Biochemist: What surface does this antibody Fv cover on its target, a bacterial RelE/ParE family toxin?

Target: MYEIKIKPSALKEFKKLSDDIKGQIRSKVEQLREEPRHSGVSKLTGRNDVYRMRAGIYGVLFQVDDDEHIVRILSVRKRNKAYK

Starting design: VH: QVQLQQSDAELVKPGASVKISCKASGYDFNISSMHWVKQKPEQGLEWIGYIDLLLESPKYNEKFKGKATLTADKSSSTAYMQLNSLTSEDSAVYFCKMDVVRYWGQGTTLTVSS VL: DIVMTQSQKFMSTSLGNRVSVTCKASQNIGKFLAWFQQKPGQSPKTLIYSASKRFSGVPDRFTGSGSGTDFTLTINNVQSEDLAEYFCQQYNNEPLTFGGGTKLEIK

Folding the sequences together gives this model.
């Protein structure tokens, strides 16, 4: 299982969310502990071990560090059509 | 210097409850998991569960569901473990451990005496 | 549950020697393995994580190796302060589980 860490800017984004949205994101983030590269996750081109996943109307961007067994949450933002 | 400071040893009667604290200091992490571990003198270590200090999403070893309740206070960087319906089998040293593998508290000895 | 087996409960060695403490997992855990040291009357402290990575402040004479099911903690040039009990822990699957421990003595 991986340890979950969060970038300071992403923490600010997360804290602004309603409790319902926080719950949805928490549920998705918990799945990353066991399998950060599960089928609901897309790898970003041109970024080393950076991935994204969907949590309702939000996109979560994260990095996987297999050497440290850490998942780092990089951003939590409303999805627009940028996530293809 | 990372330090995990646990509350003092407890001597309690069977059937009581106890709440053990673990205060983290000396590091600057935005999210950390706090794990709890039981050690009996002639037995090995048993993992009780963990809680994230920010996400507050506790997970338990099935063996300890109903026995242990994990909570956290983000403002004081303190995690808590409450143990209910105590018996002599609960007499042990209990450790908090930050993250999966990083830092250990000093331990809290619990003695349940009939 | 994943059973972690440390087949030797006790080991005896002399100062300056090399010793190897073994740990076997009941199923494949990849590199999700840590080693802890516990001196008498003290709390455990982390030596190794990710099977082979030394934790900050751990002397170079401690090395970890293995992946999958078979893991080894090697202590080179054993010092008097290395007299302790050594535990492995898997953190691949919940519940997280520990080996039974290996006590290292000088004789």
């Amino acid at each position: 299982m991986y340890e979950i860490k969060i970038k300071p800017s992403a923490l600010k984004e997360f804290k602004k969310l309603s409790d319902d949205i926080k719950g949805q994101i928490r549920s998705k983030v918990e799945q990353l502990r066991e399998e950060p590269r599960h089928s609901g996750v897309s790898k970003l081109t041109g970024r080393n071990d950076v991935y994204r996943m969907r949590a309702g109307i939000y996109g979560v961007l994260f990095q996987v560090d297999d050497d440290e067994h850490i998942v780092r949450i990089l951003s939590v933002r409303k999805r627009n059509k940028a996530y293809k | 210097q990372v330090q995990l400071q646990q509350s003092d040893a407890e001597l309690v009667k069977p059937g009581a409850s106890v709440k053990i604290s673990c205060k983290a200091s000396g590091y600057d992490f935005n999210i950390s998991s706090m794990h709890w571990v039981k050690q009996k003198p002639e037995q090995g270590l048993e993992w009780i569960g963990y809680i994230d200090l920010l996400l507050e999403s506790p997970k338990y070893n099935e063996k300890f569901k109903g026995k242990a309740t994990l909570t956290a206070d983000k403002s004081s960087s303190t995690a808590y473990m409450q143990l209910n319906s105590l018996t002599s089998e609960d007499s042990a040293v209990y450790f908090c451990k930050m993250d999966v593998v990083r830092y250990w508290g000093q331990g809290t000895t619990l003695t349940v005496s009939s | 549950d994943i059973v972690m087996t440390q087949s030797q409960k006790f080991m005896s060695t002399s100062l300056g020697n090399r010793v190897s403490v073994t740990c076997k997992a009941s199923q494949n855990i990849g590199k999700f393995l840590a080693w802890f040291q516990q001196k008498p009357g003290q709390s455990p402290k982390t030596l190794i994580y990710s099977a082979s990575k030394r934790f900050s402040g751990v002397p170079d004479r401690f090395t970890g190796s293995g992946s999958g099911t078979d893991f080894t903690l090697t202590i080179n040039n054993v010092q008097s302060e290395d007299l302790a009990e050594y535990f492995c822990q898997q953190y691949n699957n919940e519940p997280l589980t520990f080996g039974g421990g290996t006590k290292l003595e000088i004789k």

Structural biologist: It covers the toxin's N-terminal residues from Met1 to Ile6, a helical face bearing Arg26, Glu30 and Arg33, and the stretch from Asp67 to Ile70. Numbering is sequential along each chain. All structures and binding effects here are computed, not measured.

Biochemist: Is heavy-chain Val100→Leu worth synthesizing for tighter binding?

Structural biologist: No, it is predicted to bind far worse. This CDR-H3 valine only grazes target Glu3, and the leucine variant has no reliable placement. There may be little room for a longer side chain.

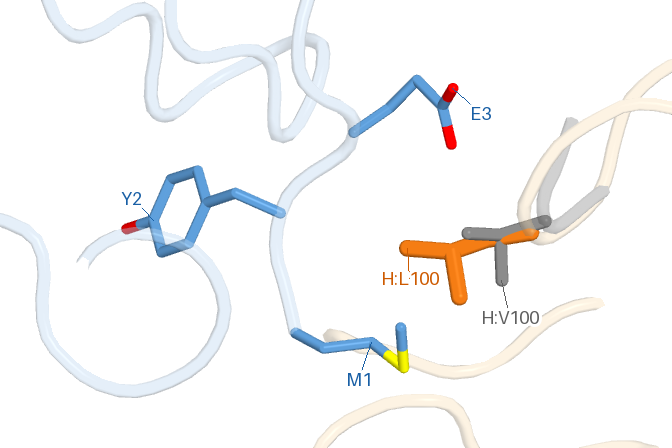
Heavy-chain Val100→Leu overlaid on the earlier pose, with the old side chain gray, the new one orange, and target Met1, Tyr2 and Glu3 blue. In every panel, a dashed line is a polar contact in that particular model; some don't hold up in repeat predictions, and the text doesn't count them.

Biochemist: Would heavy-chain Tyr50→Ile bind more weakly than the incumbent, or more strongly?

Structural biologist: Much more weakly, by prediction. The CDR-H2 tyrosine rests against target Met1 and Arg33 and hydrogen-bonds to that arginine. Isoleucine yields no trustworthy pose, perhaps because its branched shape fits poorly here.

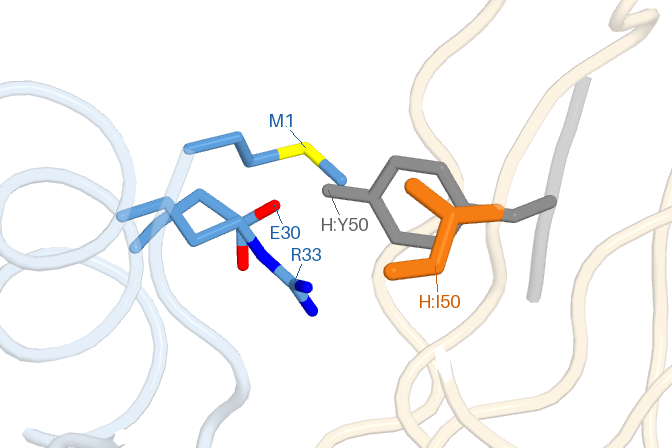
Heavy-chain Tyr50→Ile near target Met1, Glu30 and Arg33.

Biochemist: Is heavy-chain Asp99→Asn harmful or helpful?

Structural biologist: Very harmful, the model suggests. This CDR-H3 aspartate lies against target Glu3, a like charge, but forms a salt bridge with target Lys5. Neutral asparagine leaves the pose uncertain, so the attraction probably outweighs the repulsion.

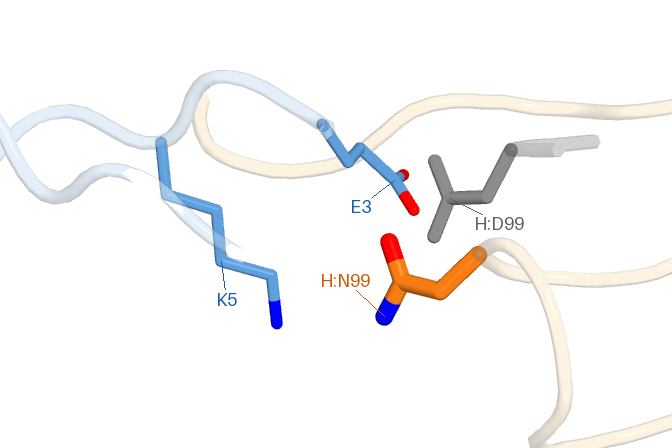
Heavy-chain Asp99→Asn near target Glu3 and Lys5.

Biochemist: Light-chain Asn92→Lys: good idea or bad?

Structural biologist: Good; predicted affinity rises, and this becomes the incumbent. Both residues make the same backbone-to-backbone hydrogen bond from CDR-L3 to target Met1, so the contacts don't explain the gain.

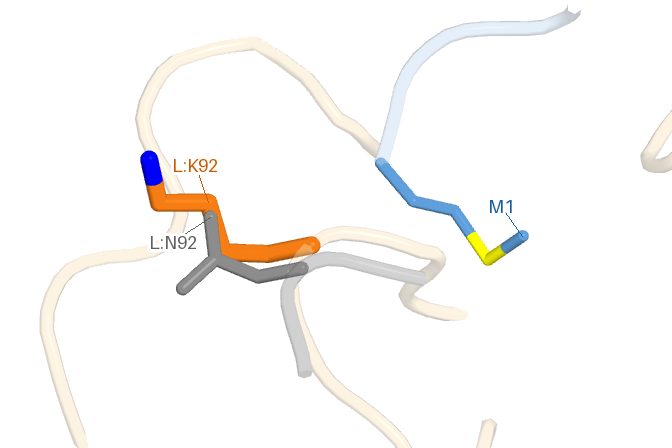
Light-chain Asn92→Lys near target Met1.

Biochemist: How does predicted affinity change with light-chain Tyr91→Gln?

Structural biologist: It falls. Glutamine keeps this CDR-L3 position's backbone bond to target Met1, but loses the tyrosine's hydrogen bond and packing with target His69. Light-chain Glu94 gains contact with Met1, apparently too little to compensate.

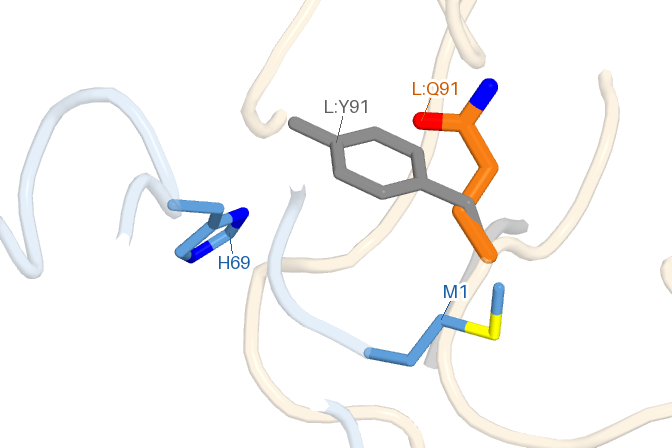
Light-chain Tyr91→Gln near target Met1 and His69.

Biochemist: Would light-chain Phe32→Leu be worth making?

Structural biologist: No, expect far weaker binding. The CDR-L1 ring touches target Met1, Tyr2 and His69, whereas leucine reaches only His69. Light-chain Ser50 and Tyr91 also lose their hydrogen bonds to His69, and light-chain Lys53 leaves target Asp67. Despite gains elsewhere, including a salt bridge from heavy-chain Lys59 to target Glu30, the ring seems needed to organize this patch.

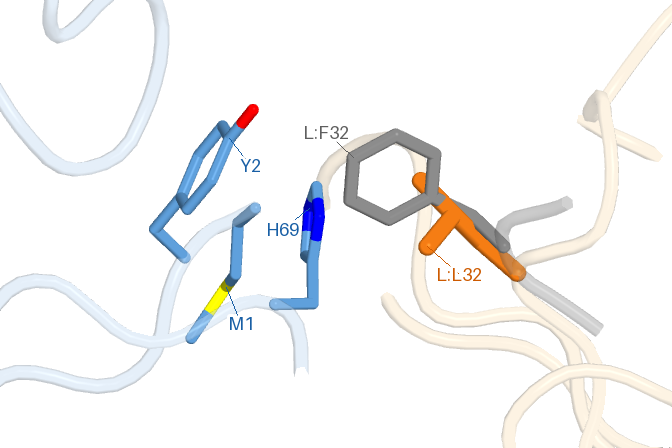
Light-chain Phe32→Leu near target Met1, Tyr2 and His69.

Biochemist: Is light-chain Phe32→Tyr weaker or stronger than the incumbent?

Structural biologist: Far weaker in the prediction, with no dependable pose. Tyrosine adds only a hydroxyl, so the space among target Met1, Tyr2 and His69 may be too tight or unsuited to a polar group.

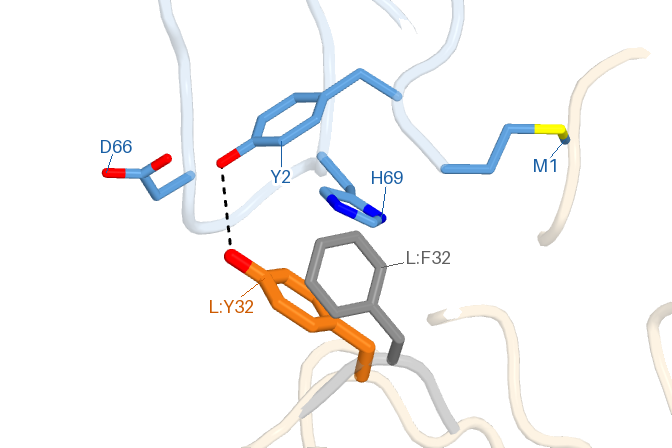
Light-chain Phe32→Tyr near target Met1, Tyr2, Asp66 and His69.

Biochemist: Does light-chain Ser50→Tyr hurt or help?

Structural biologist: It is predicted to hurt badly. The small CDR-L2 serine hydrogen-bonds to target His69 and the backbone of target Asp67. The variant cannot be placed reliably, plausibly because the ring crowds that loop.

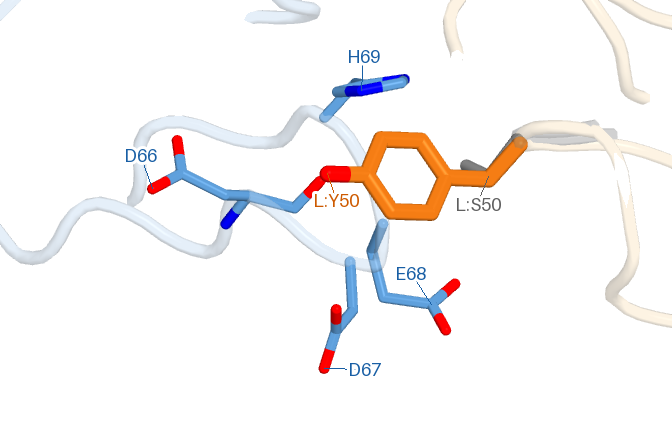
Light-chain Ser50→Tyr overlaid on the earlier pose, near target Asp66, Asp67, Glu68 and His69.

Biochemist: Is heavy-chain Ser33→Gln a good or bad idea?

Structural biologist: Bad; modelled binding drops. This CDR-H1 serine hydrogen-bonds to target Glu3 through both backbone and side chain. With glutamine the antibody sits differently, and the residue merely brushes target Arg26. The longer side chain probably cannot preserve the close approach to Glu3.

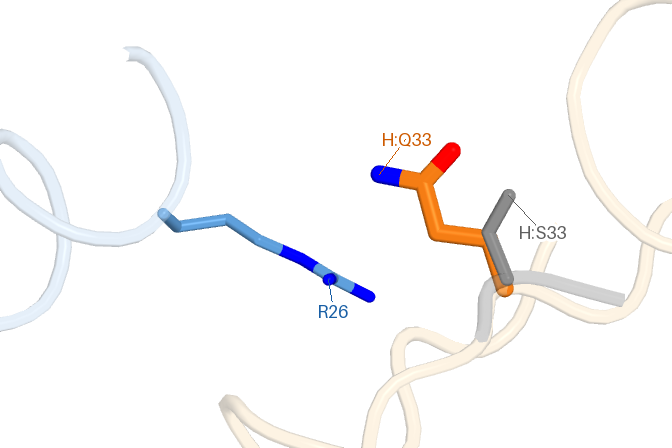
Heavy-chain Ser33→Gln near target Arg26, with the old binder overlaid on the new pose.

Biochemist: What does light-chain Asn93→Val do to predicted affinity?

Structural biologist: It holds about steady, so the incumbent stays. The CDR-L3 asparagine only skims target Glu34 and valine makes no lasting contact, suggesting that little is at stake here.

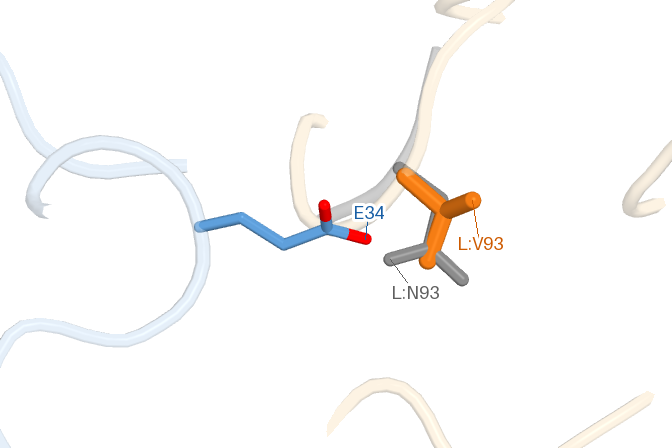
Light-chain Asn93→Val near target Glu34.

Biochemist: Does heavy-chain Ser33→Arg merit synthesis?

Structural biologist: No, its predicted binding is far worse. Arginine trades the hydrogen bonds to target Glu3 for a salt bridge with target Glu30, but presses against the like charge of target Arg33. Heavy-chain Tyr50 loses its packing with target Met1 and Arg33, and heavy-chain Tyr27 its hydrogen bond to target Lys5. Again, a long side chain seems disruptive.

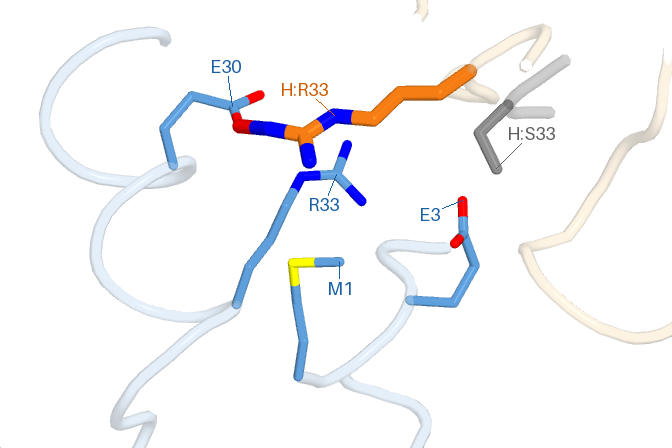
Heavy-chain Ser33→Arg near target Met1, Glu3, Glu30 and Arg33.

Biochemist: Would heavy-chain Leu54→Gln weaken or strengthen binding?

Structural biologist: Probably neither; the predictions are roughly equal, and the incumbent stands. The CDR-H2 leucine touches target Phe14 and makes a backbone hydrogen bond to target Arg26. Glutamine instead lies against target Ile6, which heavy-chain Ile31 releases, while heavy-chain Ser57 meets Arg26. These exchanges appear to cancel.

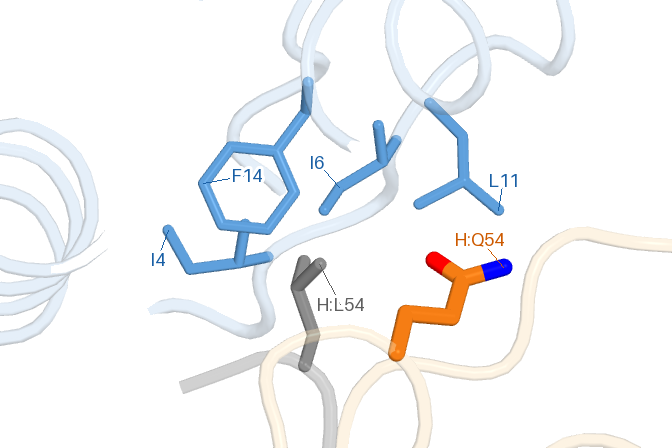
Heavy-chain Leu54→Gln near target Ile4, Ile6, Leu11 and Phe14.

Biochemist: Is light-chain Phe32→Arg harmful or helpful?

Structural biologist: Severely harmful, as computed, and no credible pose emerges. A flexible, charged side chain is presumably a poor replacement for the nonpolar ring among target Met1, Tyr2 and His69.

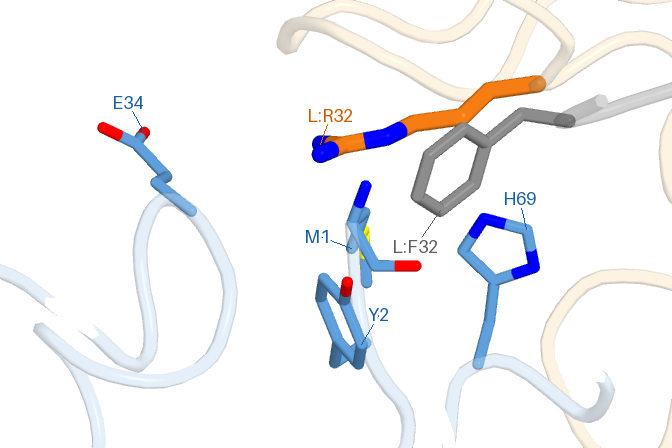
Light-chain Phe32→Arg near target Met1, Tyr2, Glu34 and His69.

Biochemist: Heavy-chain Asp99→His: good or bad for binding?

Structural biologist: Bad; expected binding drops, though less than with asparagine. Histidine still touches target Glu3 but loses the salt bridge to target Lys5. Both substitutions point to the value of a negative charge here.

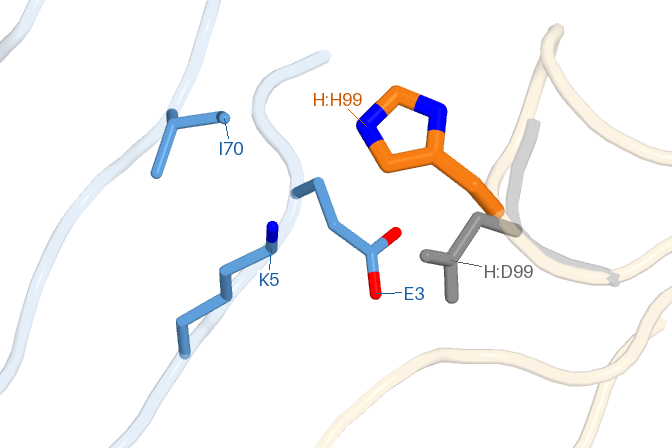
Heavy-chain Asp99→His near target Glu3, Lys5 and Ile70.

Biochemist: Describe the change in predicted affinity with heavy-chain Asp52→Ser.

Structural biologist: It rises, giving a new incumbent. The CDR-H2 aspartate forms a salt bridge with target Arg33 but sits close to target Glu3. Serine holds Arg33 with a hydrogen bond and removes the like-charge pairing, which probably explains the gain. Meanwhile, light-chain Glu94 replaces light-chain Leu96 against target Met1.

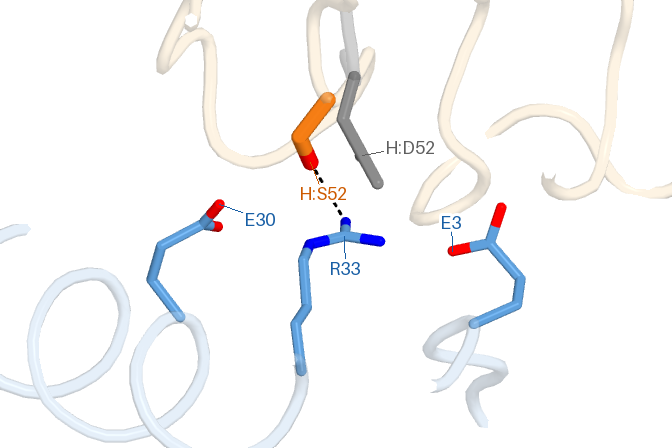
Heavy-chain Asp52→Ser near target Glu3, Glu30 and Arg33.

Biochemist: Is heavy-chain Tyr50→Leu worth making for tighter binding?

Structural biologist: Probably not; predicted binding looks unchanged, so tyrosine stays. Leucine keeps contact with target Met1, giving up the packing with target Arg33 and the hydrogen bond tyrosine now makes to target Glu30. The ring thus seems dispensable here. The contrast with isoleucine could reflect shape or the substitutions adopted since that trial.

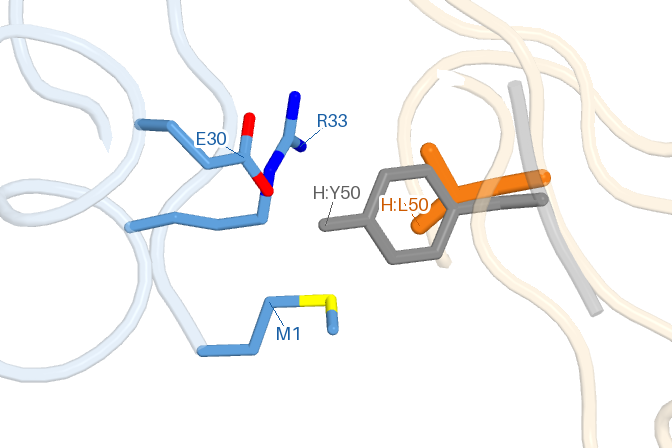
Heavy-chain Tyr50→Leu near target Met1, Glu30 and Arg33.

Biochemist: Which design comes out best overall?

Structural biologist: The one carrying light-chain Asn92→Lys and heavy-chain Asp52→Ser. It is predicted to bind far better than the start, with moderate confidence in its interface.

Final design: VH: QVQLQQSDAELVKPGASVKISCKASGYDFNISSMHWVKQKPEQGLEWIGYISLLLESPKYNEKFKGKATLTADKSSSTAYMQLNSLTSEDSAVYFCKMDVVRYWGQGTTLTVSS VL: DIVMTQSQKFMSTSLGNRVSVTCKASQNIGKFLAWFQQKPGQSPKTLIYSASKRFSGVPDRFTGSGSGTDFTLTINNVQSEDLAEYFCQQYKNEPLTFGGGTKLEIK

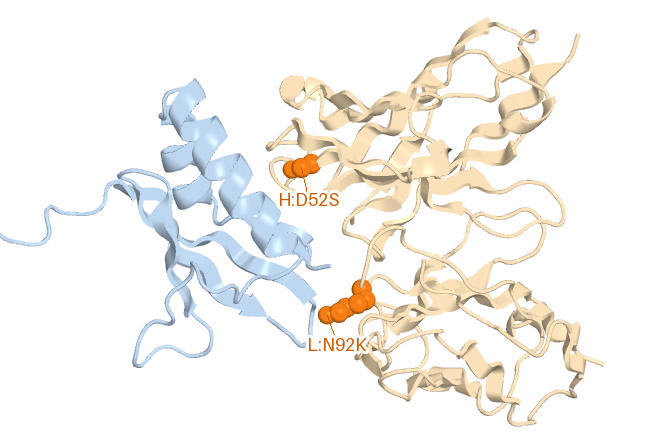
The final complex, with the target pale blue, the binder pale orange, and side chains that differ from the start as orange spheres.

Biochemist: So what does this target want from a binder?

Structural biologist: Around target Met1, Tyr2 and His69, the predictions favor light-chain Phe32 and Tyr91, with a small hydrogen-bonding light-chain Ser50. They also favor light-chain Lys92, for unclear reasons. Target Glu3 suits the compact heavy-chain Ser33, target Lys5 the acidic heavy-chain Asp99, and target Arg33 the neutral, polar heavy-chain Ser52.

Heavy-chain position 50 takes tyrosine or, in the final background, leucine against target Met1, while heavy-chain 54 and light-chain 93 tolerate the substitutions tried. The predictions argue against isoleucine at heavy-chain 50, added bulk at heavy-chain 33 and 100 or light-chain 50, and even a modest change to light-chain Phe32. Near target Glu3, they favor an acid that pairs with Lys5 but not one that pairs with Arg33, so a salt bridge is best judged together with the charges around it.